The target is CcmA, the ATPase component of an ABC transporter involved in cytochrome c biogenesis, from Saccharospirillaceae.

Target sequence: MPELLKAADLFCERDERILFADLSFAVDQGEILHIQGANGAGKTTLLRRLVGLSWVVEGNVTWHAPVADGDALDGNRFWYLAHRPAVTLLQTPLENLAFAMALHNQVLAPEALWQALSTVGLRGYEDVPAHSLSAGQQRRVSLARLYLDLPEVRLWLLDEPFTALDASAVNQLEQRIVSFAEQGGTVIMTSHHGLHHAAVRPLHIGAPL

Starting antibody Fv, with each chain numbered sequentially: VH: QVQLQESGPGLVKPSETLSLTCTVSGFPVDEDKWHWVRQAPGKGLEWLGVIGPKGKTDYNTPFTSRLTISVDTSKNQFSLKLSSVTAADTAVYYCARQKSSDFDHWGQGTLVTVSS VL: EIVLTQSPDFQSVTPKEKVTITCRASQSVRKKLHWYQQKPDQSPKLLIKHGILLESGIPSRFSGSGSGTDFTLTINSLEAEDAATYYCQQSLELPWTFGQGTKLEIK

Folding the sequences together gives this model.
């Protein structure tokens, strides 16, 4: 599989404490990279560096086709789901999902949006403002985009995507992640939950030794 | 693995241009930061300058008017030119690779003598 | 420009002794300080990076400590092959600078 990402010699320091150093790795298309390490080891910081949202991590990050625009990520080619959901609380789940689609220059039939919301367990809540939803339901509003059929999205960067999900929802998301990778998609994620699949490749960071 | 090797004339006449090349193997020259460091006989190390992956250079203050660092991606090399040399420019010249911010790989060094 | 001052300039030591070399920065360099060994007629060799991290392939008798302005290189049972000049280098801001060096000789 072609290389999608090369990270070389990554270094991160916080408050004069080294979080990681000499960190080099590559990710091929169709891989699921599972970033592992203790809380505070810099998993979220690494993920934000890979996205281009933070530059506190030194070293080189190079993205390649089909997700690259130059050396950086093309905004139309990936989903980034942060640890805290980026949900617009005055909008409904349907409006949130439609807005995410518009940012990717995509318009899908309303039925596709409704189906994605139903899949994540928000049937009947499509028109309720997000501030009226539980924290778990708000989480599911952000996850719904992963269930849309968007061939142009080839990369998912997921920060603790299994948090606050029951066992059924965890299994469903696992199956969706695996299916996406089997279709040539690439996933980079942080999680305390282990995926049970041969395509998962671990990356340990922090002070292991 | 990454290896660096300096090459160029060992003798340069005063007022002429000192020209050195560092040949890089094991890593693309346009994907990292590369430095020149020199050491006068019996003296300490002196940082001269750096060139980055996009060709951006930074030079130590005394050298800003005389120093040029450049890259040739087709040969996987980077080069140093120091104009208007004097005997004070006699030194061993090293090329070095910047990893994070440390110099993890150095060339063997080449002595350049400035003498008539 | 950040000035690095090493101490001592020169030290004559007996094999198997513990040796301590210090580097003081004129302002905080956080963890952006690195140690090099240079033997006669050789290139500098990286020993310690970011104040405390031992470079791969360097003997465990070498260690580094410190952060900010005060850094220490320790050789915890000197061997004859450790006779060399040692330099600290800061990488917090350009121009990058080196200490003046500490020459270590074996008695």
């Amino acid at each position: 599989m072609p290389e999608l990402l090369k990270a070389a010699d990554l270094f991160c320091e916080r408050d004069e404490r080294i979080l990681f150093a000499d960190l080099s790795f590559a990710v091929d298309q169709g891989e699921i990279l599972h970033i592992q390490g203790a809380n505070g080891a810099g998993k979220t910081t690494l993920l934000r560096r890979l996205v281009g949202l933070s530059w506190v991590v030194e070293g080189n990050v190079t993205w390649h086709a089909p997700v690259a625009d130059g050396d950086a990520l093309d905004g139309n080619r990936f989903w980034y789901l942060a640890h805290r959901p980026a949900v617009t609380l005055l909008q409904t789940p349907l409006e949130n999902l439609a807005f995410a689609m518009a940012l990717h220059n995509q318009v899908l039939a309303p039925e596709a949006l409704w189906q994605a919301l139903s899949t994540v367990g928000l049937r009947g809540y499509e028109d309720v403002p997000a501030h009226s939803l539980s924290a778990g339901q708000q989480r599911r509003v952000s996850l719904a985009r992963l269930y849309l059929d968007l061939p142009e999205v080839r990369l998912w960067l997921l920060d603790e995507p299994f948090t606050a999900l029951d066992a059924s929802a965890v299994n469903q998301l696992e199956q969706r992640i695996v299916s996406f990778a089997e279709q040539g998609g690439t996933v980079i994620m942080t999680s305390h939950h282990g995926l049970h699949h041969a395509a998962v490749r671990p990356l340990h960071i922090g002070a292991p030794l | 693995q990454v290896q660096l090797q300096e090459s160029g004339p060992g003798l340069v006449k005063p007022s002429e241009t000192l020209s050195l090349t560092c040949t890089v193997s094991g890593f693309p020259v346009d994907e990292d930061k590369w430095h020149w460091v020199r050491q006068a006989p019996g003296k300490g190390l002196e940082w001269l300058g750096v060139i980055g992956p996009k060709g951006k250079t930074d030079y130590n203050t005394p050298f800003t008017s005389r120093l040029t660092i450049s890259v040739d991606t087709s040969k996987n090399q980077f080069s140093l030119k120091l104009s208007s040399v004097t005997a004070a420019d006699t030194a061993v010249y090293y090329c070095a690779r910047q990893k994070s911010s440390d110099f993890d790989h150095w060339g063997q060094g080449t002595l350049v003598t400035v003498s008539s | 420009e950040i000035v690095l001052t090493q101490s001592p300039d020169f030290q004559s030591v007996t094999p198997k002794e513990k040796v301590t070399i210090t580097c003081r920065a004129s302002q905080s360099v956080r963890k952006k300080l690195h140690w090099y060994q240079q033997k006669p007629d050789q290139s500098p060799k990286l020993l310690i990076k970011h104040g405390i991290l031992l470079e791969s392939g360097i003997p465990s008798r070498f260690s580094g400590s410190g952060s900010g302005t005060d850094f220490t290189l320790t050789i915890n049972s000197l061997e004859a092959e450790d006779a060399a000049t040692y330099y600290c280098q800061q990488s917090l801001e350009l121009p990058w600078t080196f200490g003046q060096g500490t020459k270590l000789e074996i008695k």

Every structure and binding outcome here is a computed prediction, not a measurement.

## Heavy-chain K99R

Does heavy-chain K99R damage predicted binding? It doesn't; the candidate ranks about level with the starting design, which remains the incumbent. In CDR-H3, K99 rests against target D9 and forms a salt bridge with target D22. Arginine keeps both contacts, and extra packing around D22 brings no clear benefit.

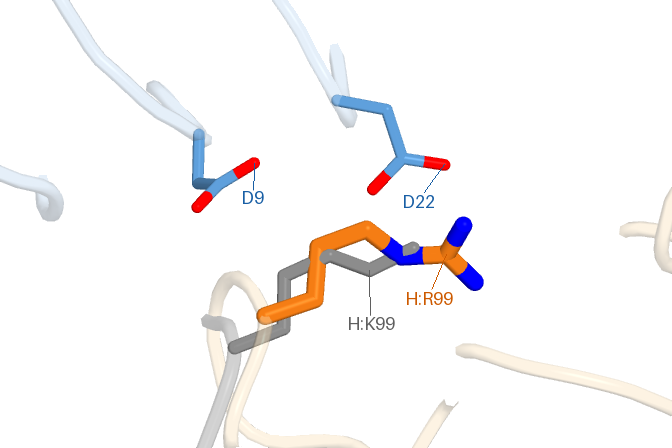
Heavy-chain K99R beside target D9 and D22, with the old side chain gray, the new one orange and target residues blue. Dashes in these pictures mark polar contacts in a single prediction; some don't hold up in repeat predictions, and the text doesn't count them.

## Light-chain I52N

Can I order light-chain I52N without worrying about losing binding? No, binding is predicted to drop. This CDR-L2 isoleucine lies against target I18, and with asparagine the complex cannot be placed reliably. A polar amide is probably a poor partner for that hydrophobic side chain.

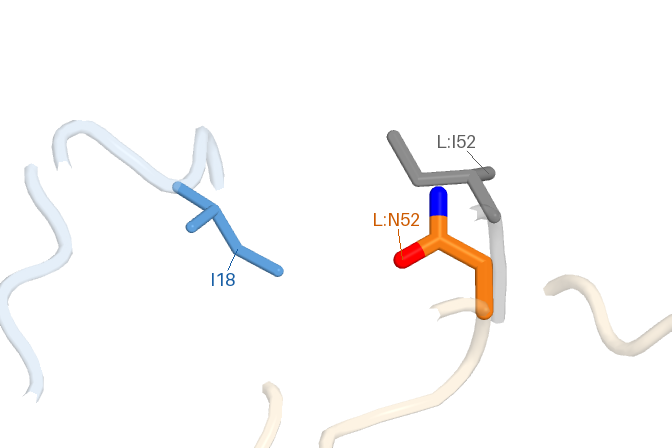
Light-chain I52N beside target I18.

## Light-chain K32R

Is predicted binding better after light-chain K32R, or not? Better, yes, and this candidate becomes the incumbent. The CDR-L1 lysine already forms a salt bridge with E58, in a target loop. Arginine keeps it and adds packing, plausibly through its broad guanidinium group, while heavy-chain S101 gains a hydrogen bond to the same glutamate.

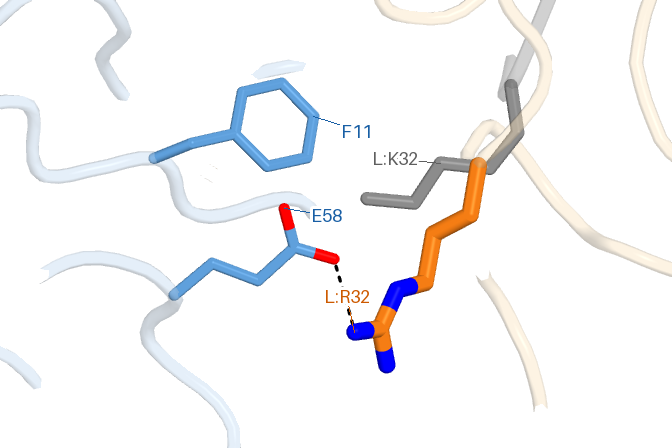
Light-chain K32R with target F11 and E58.

## Heavy-chain D32G

Does heavy-chain D32G hurt binding? It doesn't; predicted binding is stable, and the incumbent stays. Glycine gives up this CDR-H1 aspartate's hydrogen bond to target N60, and heavy-chain R97 loses its salt bridge to target D9. Shedding a negative charge near an acidic surface may offset those losses.

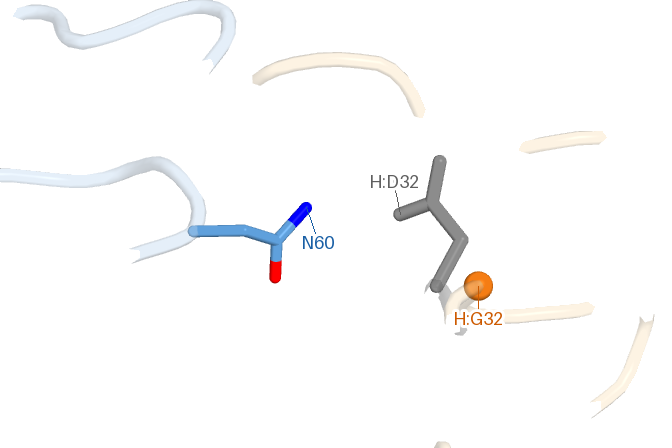
Heavy-chain D32G beside target N60.

## Light-chain L53Y

Can I safely order light-chain L53Y? No, predicted binding falls sharply. L53, in CDR-L2, sits against I18 on a target strand, and the tyrosine candidate has no dependable binding pose. The larger, rigid ring may not fit where leucine does.

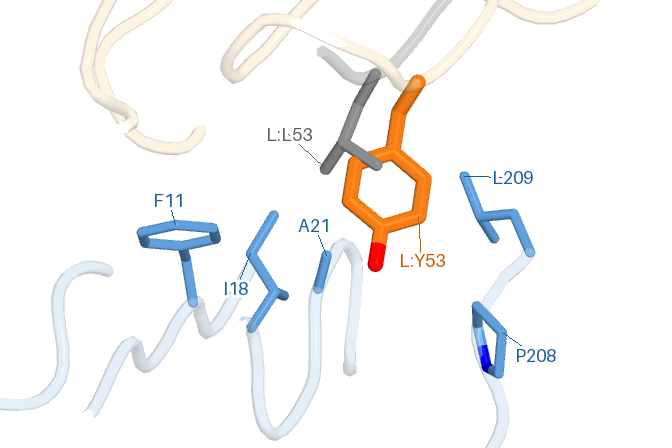
Light-chain L53Y with target F11, I18 and A21.

## Heavy-chain S100R

Is binding better after heavy-chain S100R? No, it is predicted to be far worse. The small CDR-H3 serine hydrogen-bonds to target E58, whereas arginine leaves the antibody's placement uncertain. A positive charge looks attractive beside glutamate, but there is probably too little room.

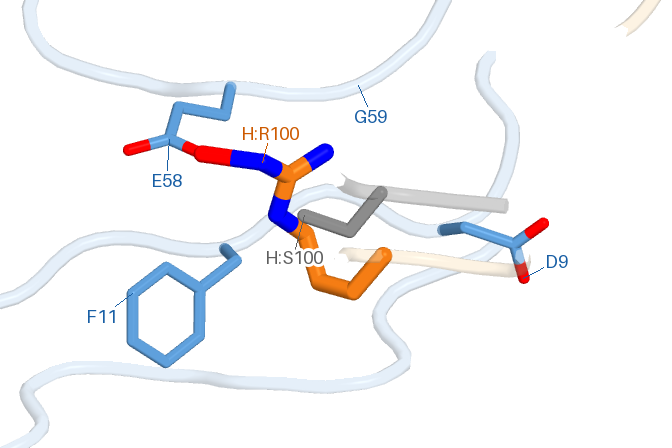
Heavy-chain S100R among target D9, F11, E58 and G59.

## Heavy-chain K54G and S100T

Do heavy-chain K54G and S100T together damage binding? They do; predicted binding suffers badly. In the incumbent, K54 of CDR-H2 leans on target D71, and S100 hydrogen-bonds to target E58. The candidate yields no trustworthy complex. Threonine's extra methyl group may crowd the site, though this pair alone cannot assign blame.

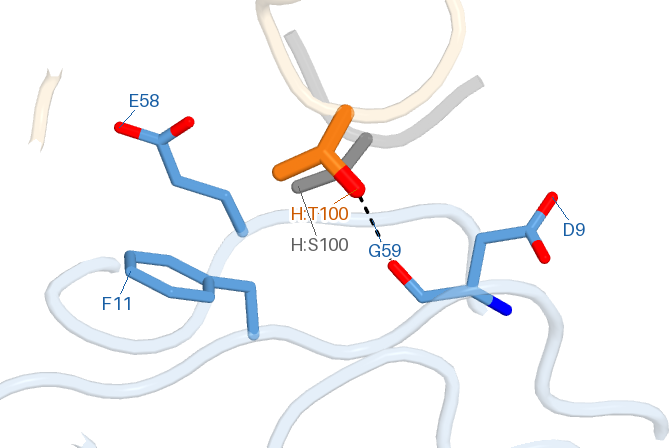
Heavy-chain S100T among target D9, F11, E58 and G59.

## Heavy-chain D32N and K54G

Can I order heavy-chain D32N with K54G without losing binding? Yes, binding is expected to improve, and both changes join the incumbent. N32 keeps the hydrogen bond to target N60 without aspartate's charge, while G54 lets go of target D71.

Elsewhere on the heavy chain, K33 gains a hydrogen bond to the target's V57 backbone, and S100 and S101 settle against target E58. S100 loses its hydrogen bond there, and K99 its salt bridge to target D22. Neither change earns sole credit, but K54G's presence here points suspicion at S100T in the previous candidate.

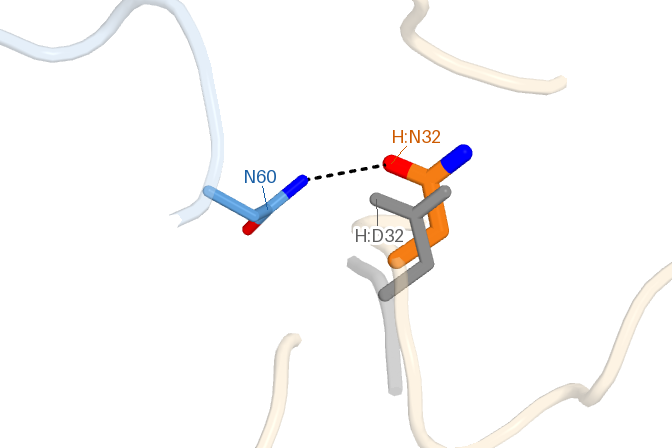
Heavy-chain D32N beside target N60.

## Light-chain R30I

Is binding better after light-chain R30I, or not? It's much worse in the prediction. R30, in CDR-L1, both touches target E13 and forms a salt bridge with it. Isoleucine reaches target E13 and E16 but can pair with neither charge, suggesting that charge matters more than packing here.

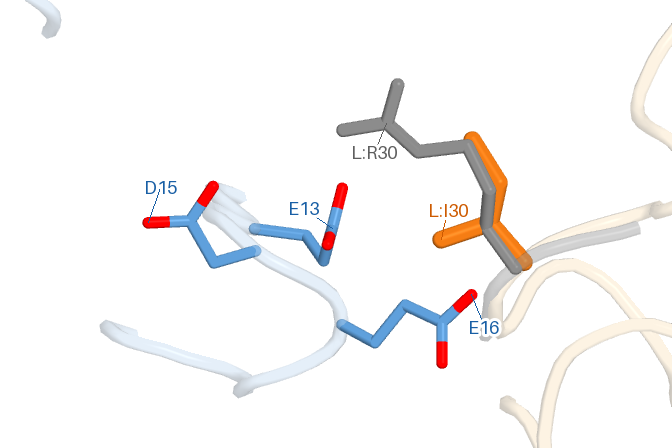
Light-chain R30I with target E13, D15 and E16.

## Light-chain S28E and L53F

Do light-chain S28E and L53F harm predicted binding? They do, severely. S28 of CDR-L1 only grazes target E16, while L53 contacts target I18; with both replaced, no reliable arrangement emerges. Glutamate may repel E16, and phenylalanine may be too bulky, as tyrosine seems to be. Either could be responsible.

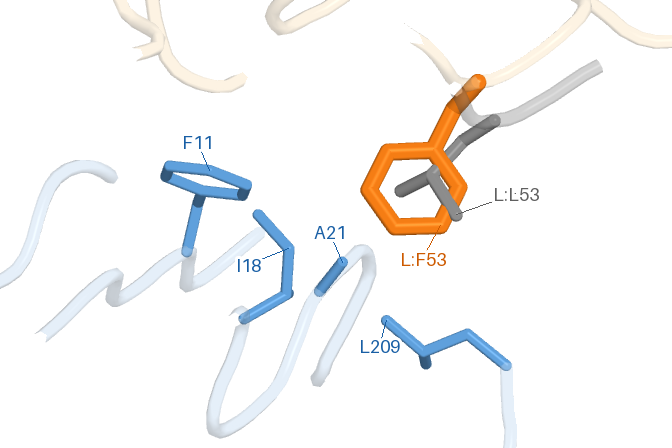
Light-chain L53F with target F11, I18, A21 and L209.

## Heavy-chain K99Q and S100R

Can I order heavy-chain K99Q with S100R and keep binding? No, expect a large drop. The incumbent's K99 and S100 rest on target D9 and E58 respectively, and the candidate cannot be positioned with confidence. Removing the neighboring positive charge does not rescue arginine, which fits a problem of size.

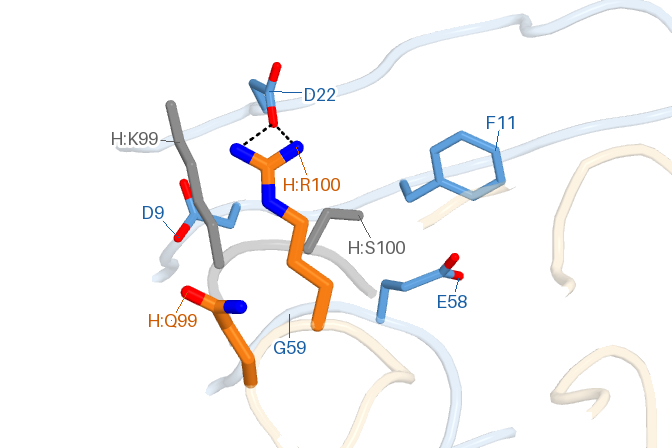
Heavy-chain K99Q and S100R with target D9, F11, D22 and E58.

## Light-chain S91T

Is predicted binding better after light-chain S91T? Not better; it is essentially unchanged, so the incumbent stays. This CDR-L3 serine only brushes target V57 and E58, and threonine brushes V57 alone. So marginal a contact apparently tolerates an added methyl group.

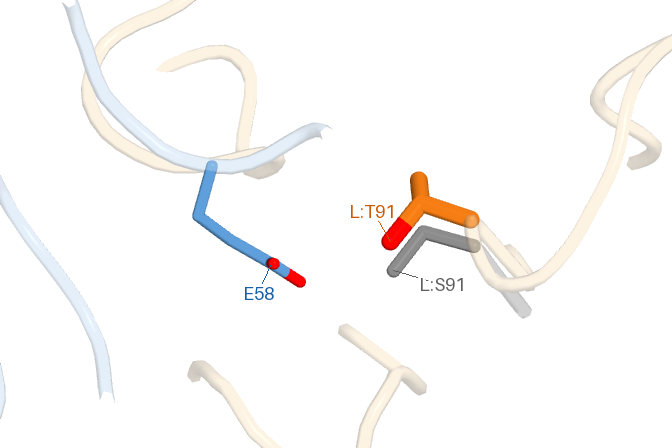
Light-chain S91T near target E58.

## Light-chain K31F

Does light-chain K31F damage binding? It doesn't; predicted binding improves, making this the incumbent. The CDR-L1 lysine lies across target E13, E16 and I18. Phenylalanine keeps those contacts, reaches target R17 and hydrogen-bonds to E13 through its own backbone. Despite the nearby acids, a broad ring seems to suit this surface better than a charge.

Heavy-chain K99 regains its salt bridge to target D22, light-chain R32 gains packing on target E13, and light-chain H50 trades packing for a hydrogen bond at target E58. Hydrogen bonds from heavy-chain K33 to target V57 and light-chain S67 to target E16 disappear.

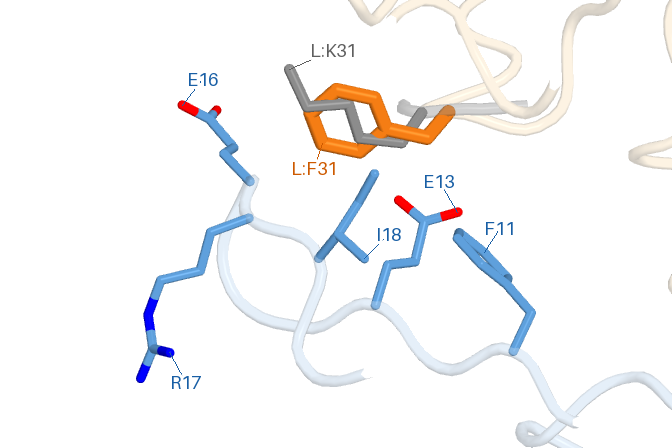
Light-chain K31F with target F11, E13, E16, R17 and I18.

## Heavy-chain S101G and light-chain F31T

Can I order heavy-chain S101G with light-chain F31T without worry? No, modelled binding drops. Glycine removes the CDR-H3 hydroxyl that bonds to target E58, and light-chain H50 loses its bond there too. Threonine hydrogen-bonds to target E13 but misses R17, while light-chain S67 recovers its bond to target E16. The cost could come from the looser hold on E58, the missing ring or both.

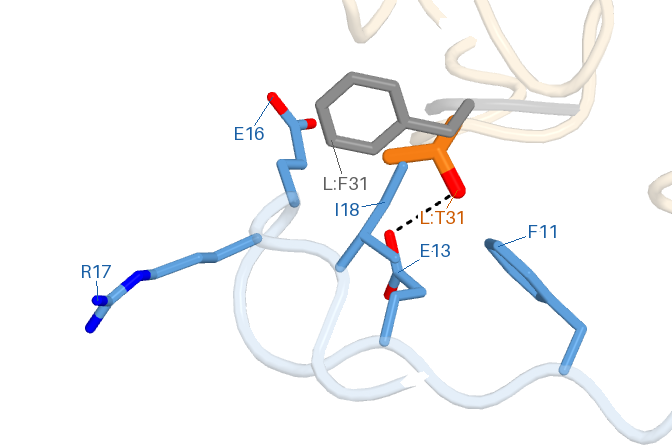
Light-chain F31T with target F11, E13, E16, R17 and I18.

## Heavy-chain S100R on the current incumbent

Is binding better after heavy-chain S100R in this background? No, the prediction is again far worse. S100 now hydrogen-bonds to the backbone of target D9, and arginine once more gives no credible pose. Serine's partner has shifted, but the space apparently remains tight.

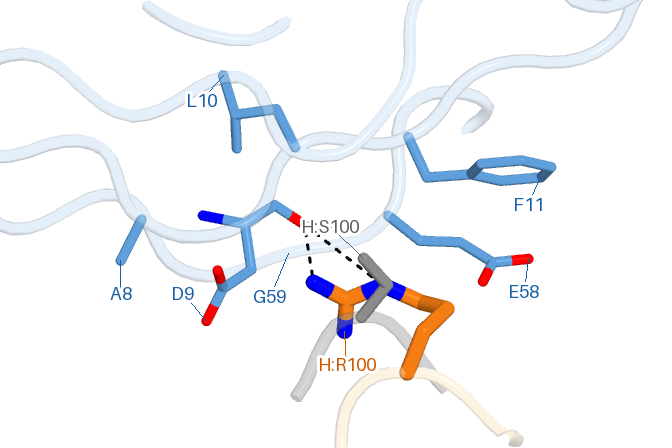
Heavy-chain S100R among target D9, L10, F11 and E58.

## What this target wants

The best design carries heavy-chain D32N and K54G with light-chain K31F and K32R. It ranks far above the start, and its predicted interface is moderately confident.

Final sequence: VH: QVQLQESGPGLVKPSETLSLTCTVSGFPVDENKWHWVRQAPGKGLEWLGVIGPGGKTDYNTPFTSRLTISVDTSKNQFSLKLSSVTAADTAVYYCARQKSSDFDHWGQGTLVTVSS VL: EIVLTQSPDFQSVTPKEKVTITCRASQSVRFRLHWYQQKPDQSPKLLIKHGILLESGIPSRFSGSGSGTDFTLTINSLEAEDAATYYCQQSLELPWTFGQGTKLEIK

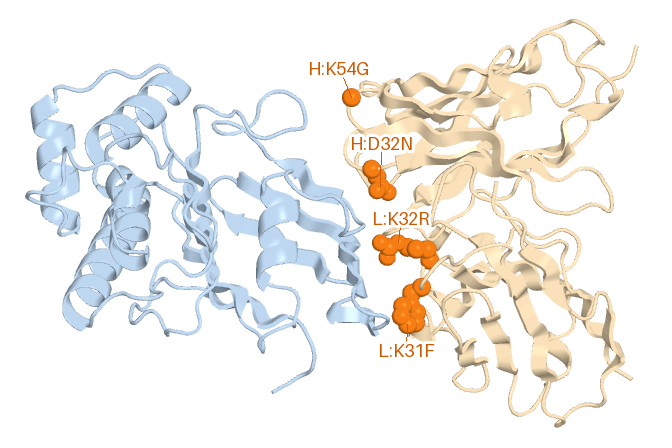
The final complex, with the target pale blue, the antibody pale orange and side chains that differ from the start as orange spheres.

The predictions favor well-placed positive charges against this acidic surface. Light-chain R32 bridges target E13 and E58, heavy-chain R97 pairs with target D9, and heavy-chain K99 and light-chain K49 share target D22. Light-chain position 30 prefers arginine to isoleucine, although it only packs against target E13 in the final model. Heavy-chain E31 supplies the opposite charge for target K6.

They also favor hydrophobic cover for target I18, from a ring at light-chain 31 and the aliphatic light-chain I52 and L53, with light-chain H50 and R32 against target F11. Small hydrogen-bonding serines suit heavy-chain 100 and 101, beside the target's D9 backbone and E58.

The changes to avoid, by these predictions, are asparagine at light-chain 52, tyrosine and possibly phenylalanine at light-chain 53, and arginine or perhaps even threonine at heavy-chain 100. A complementary charge appears to help only where the side chain has room.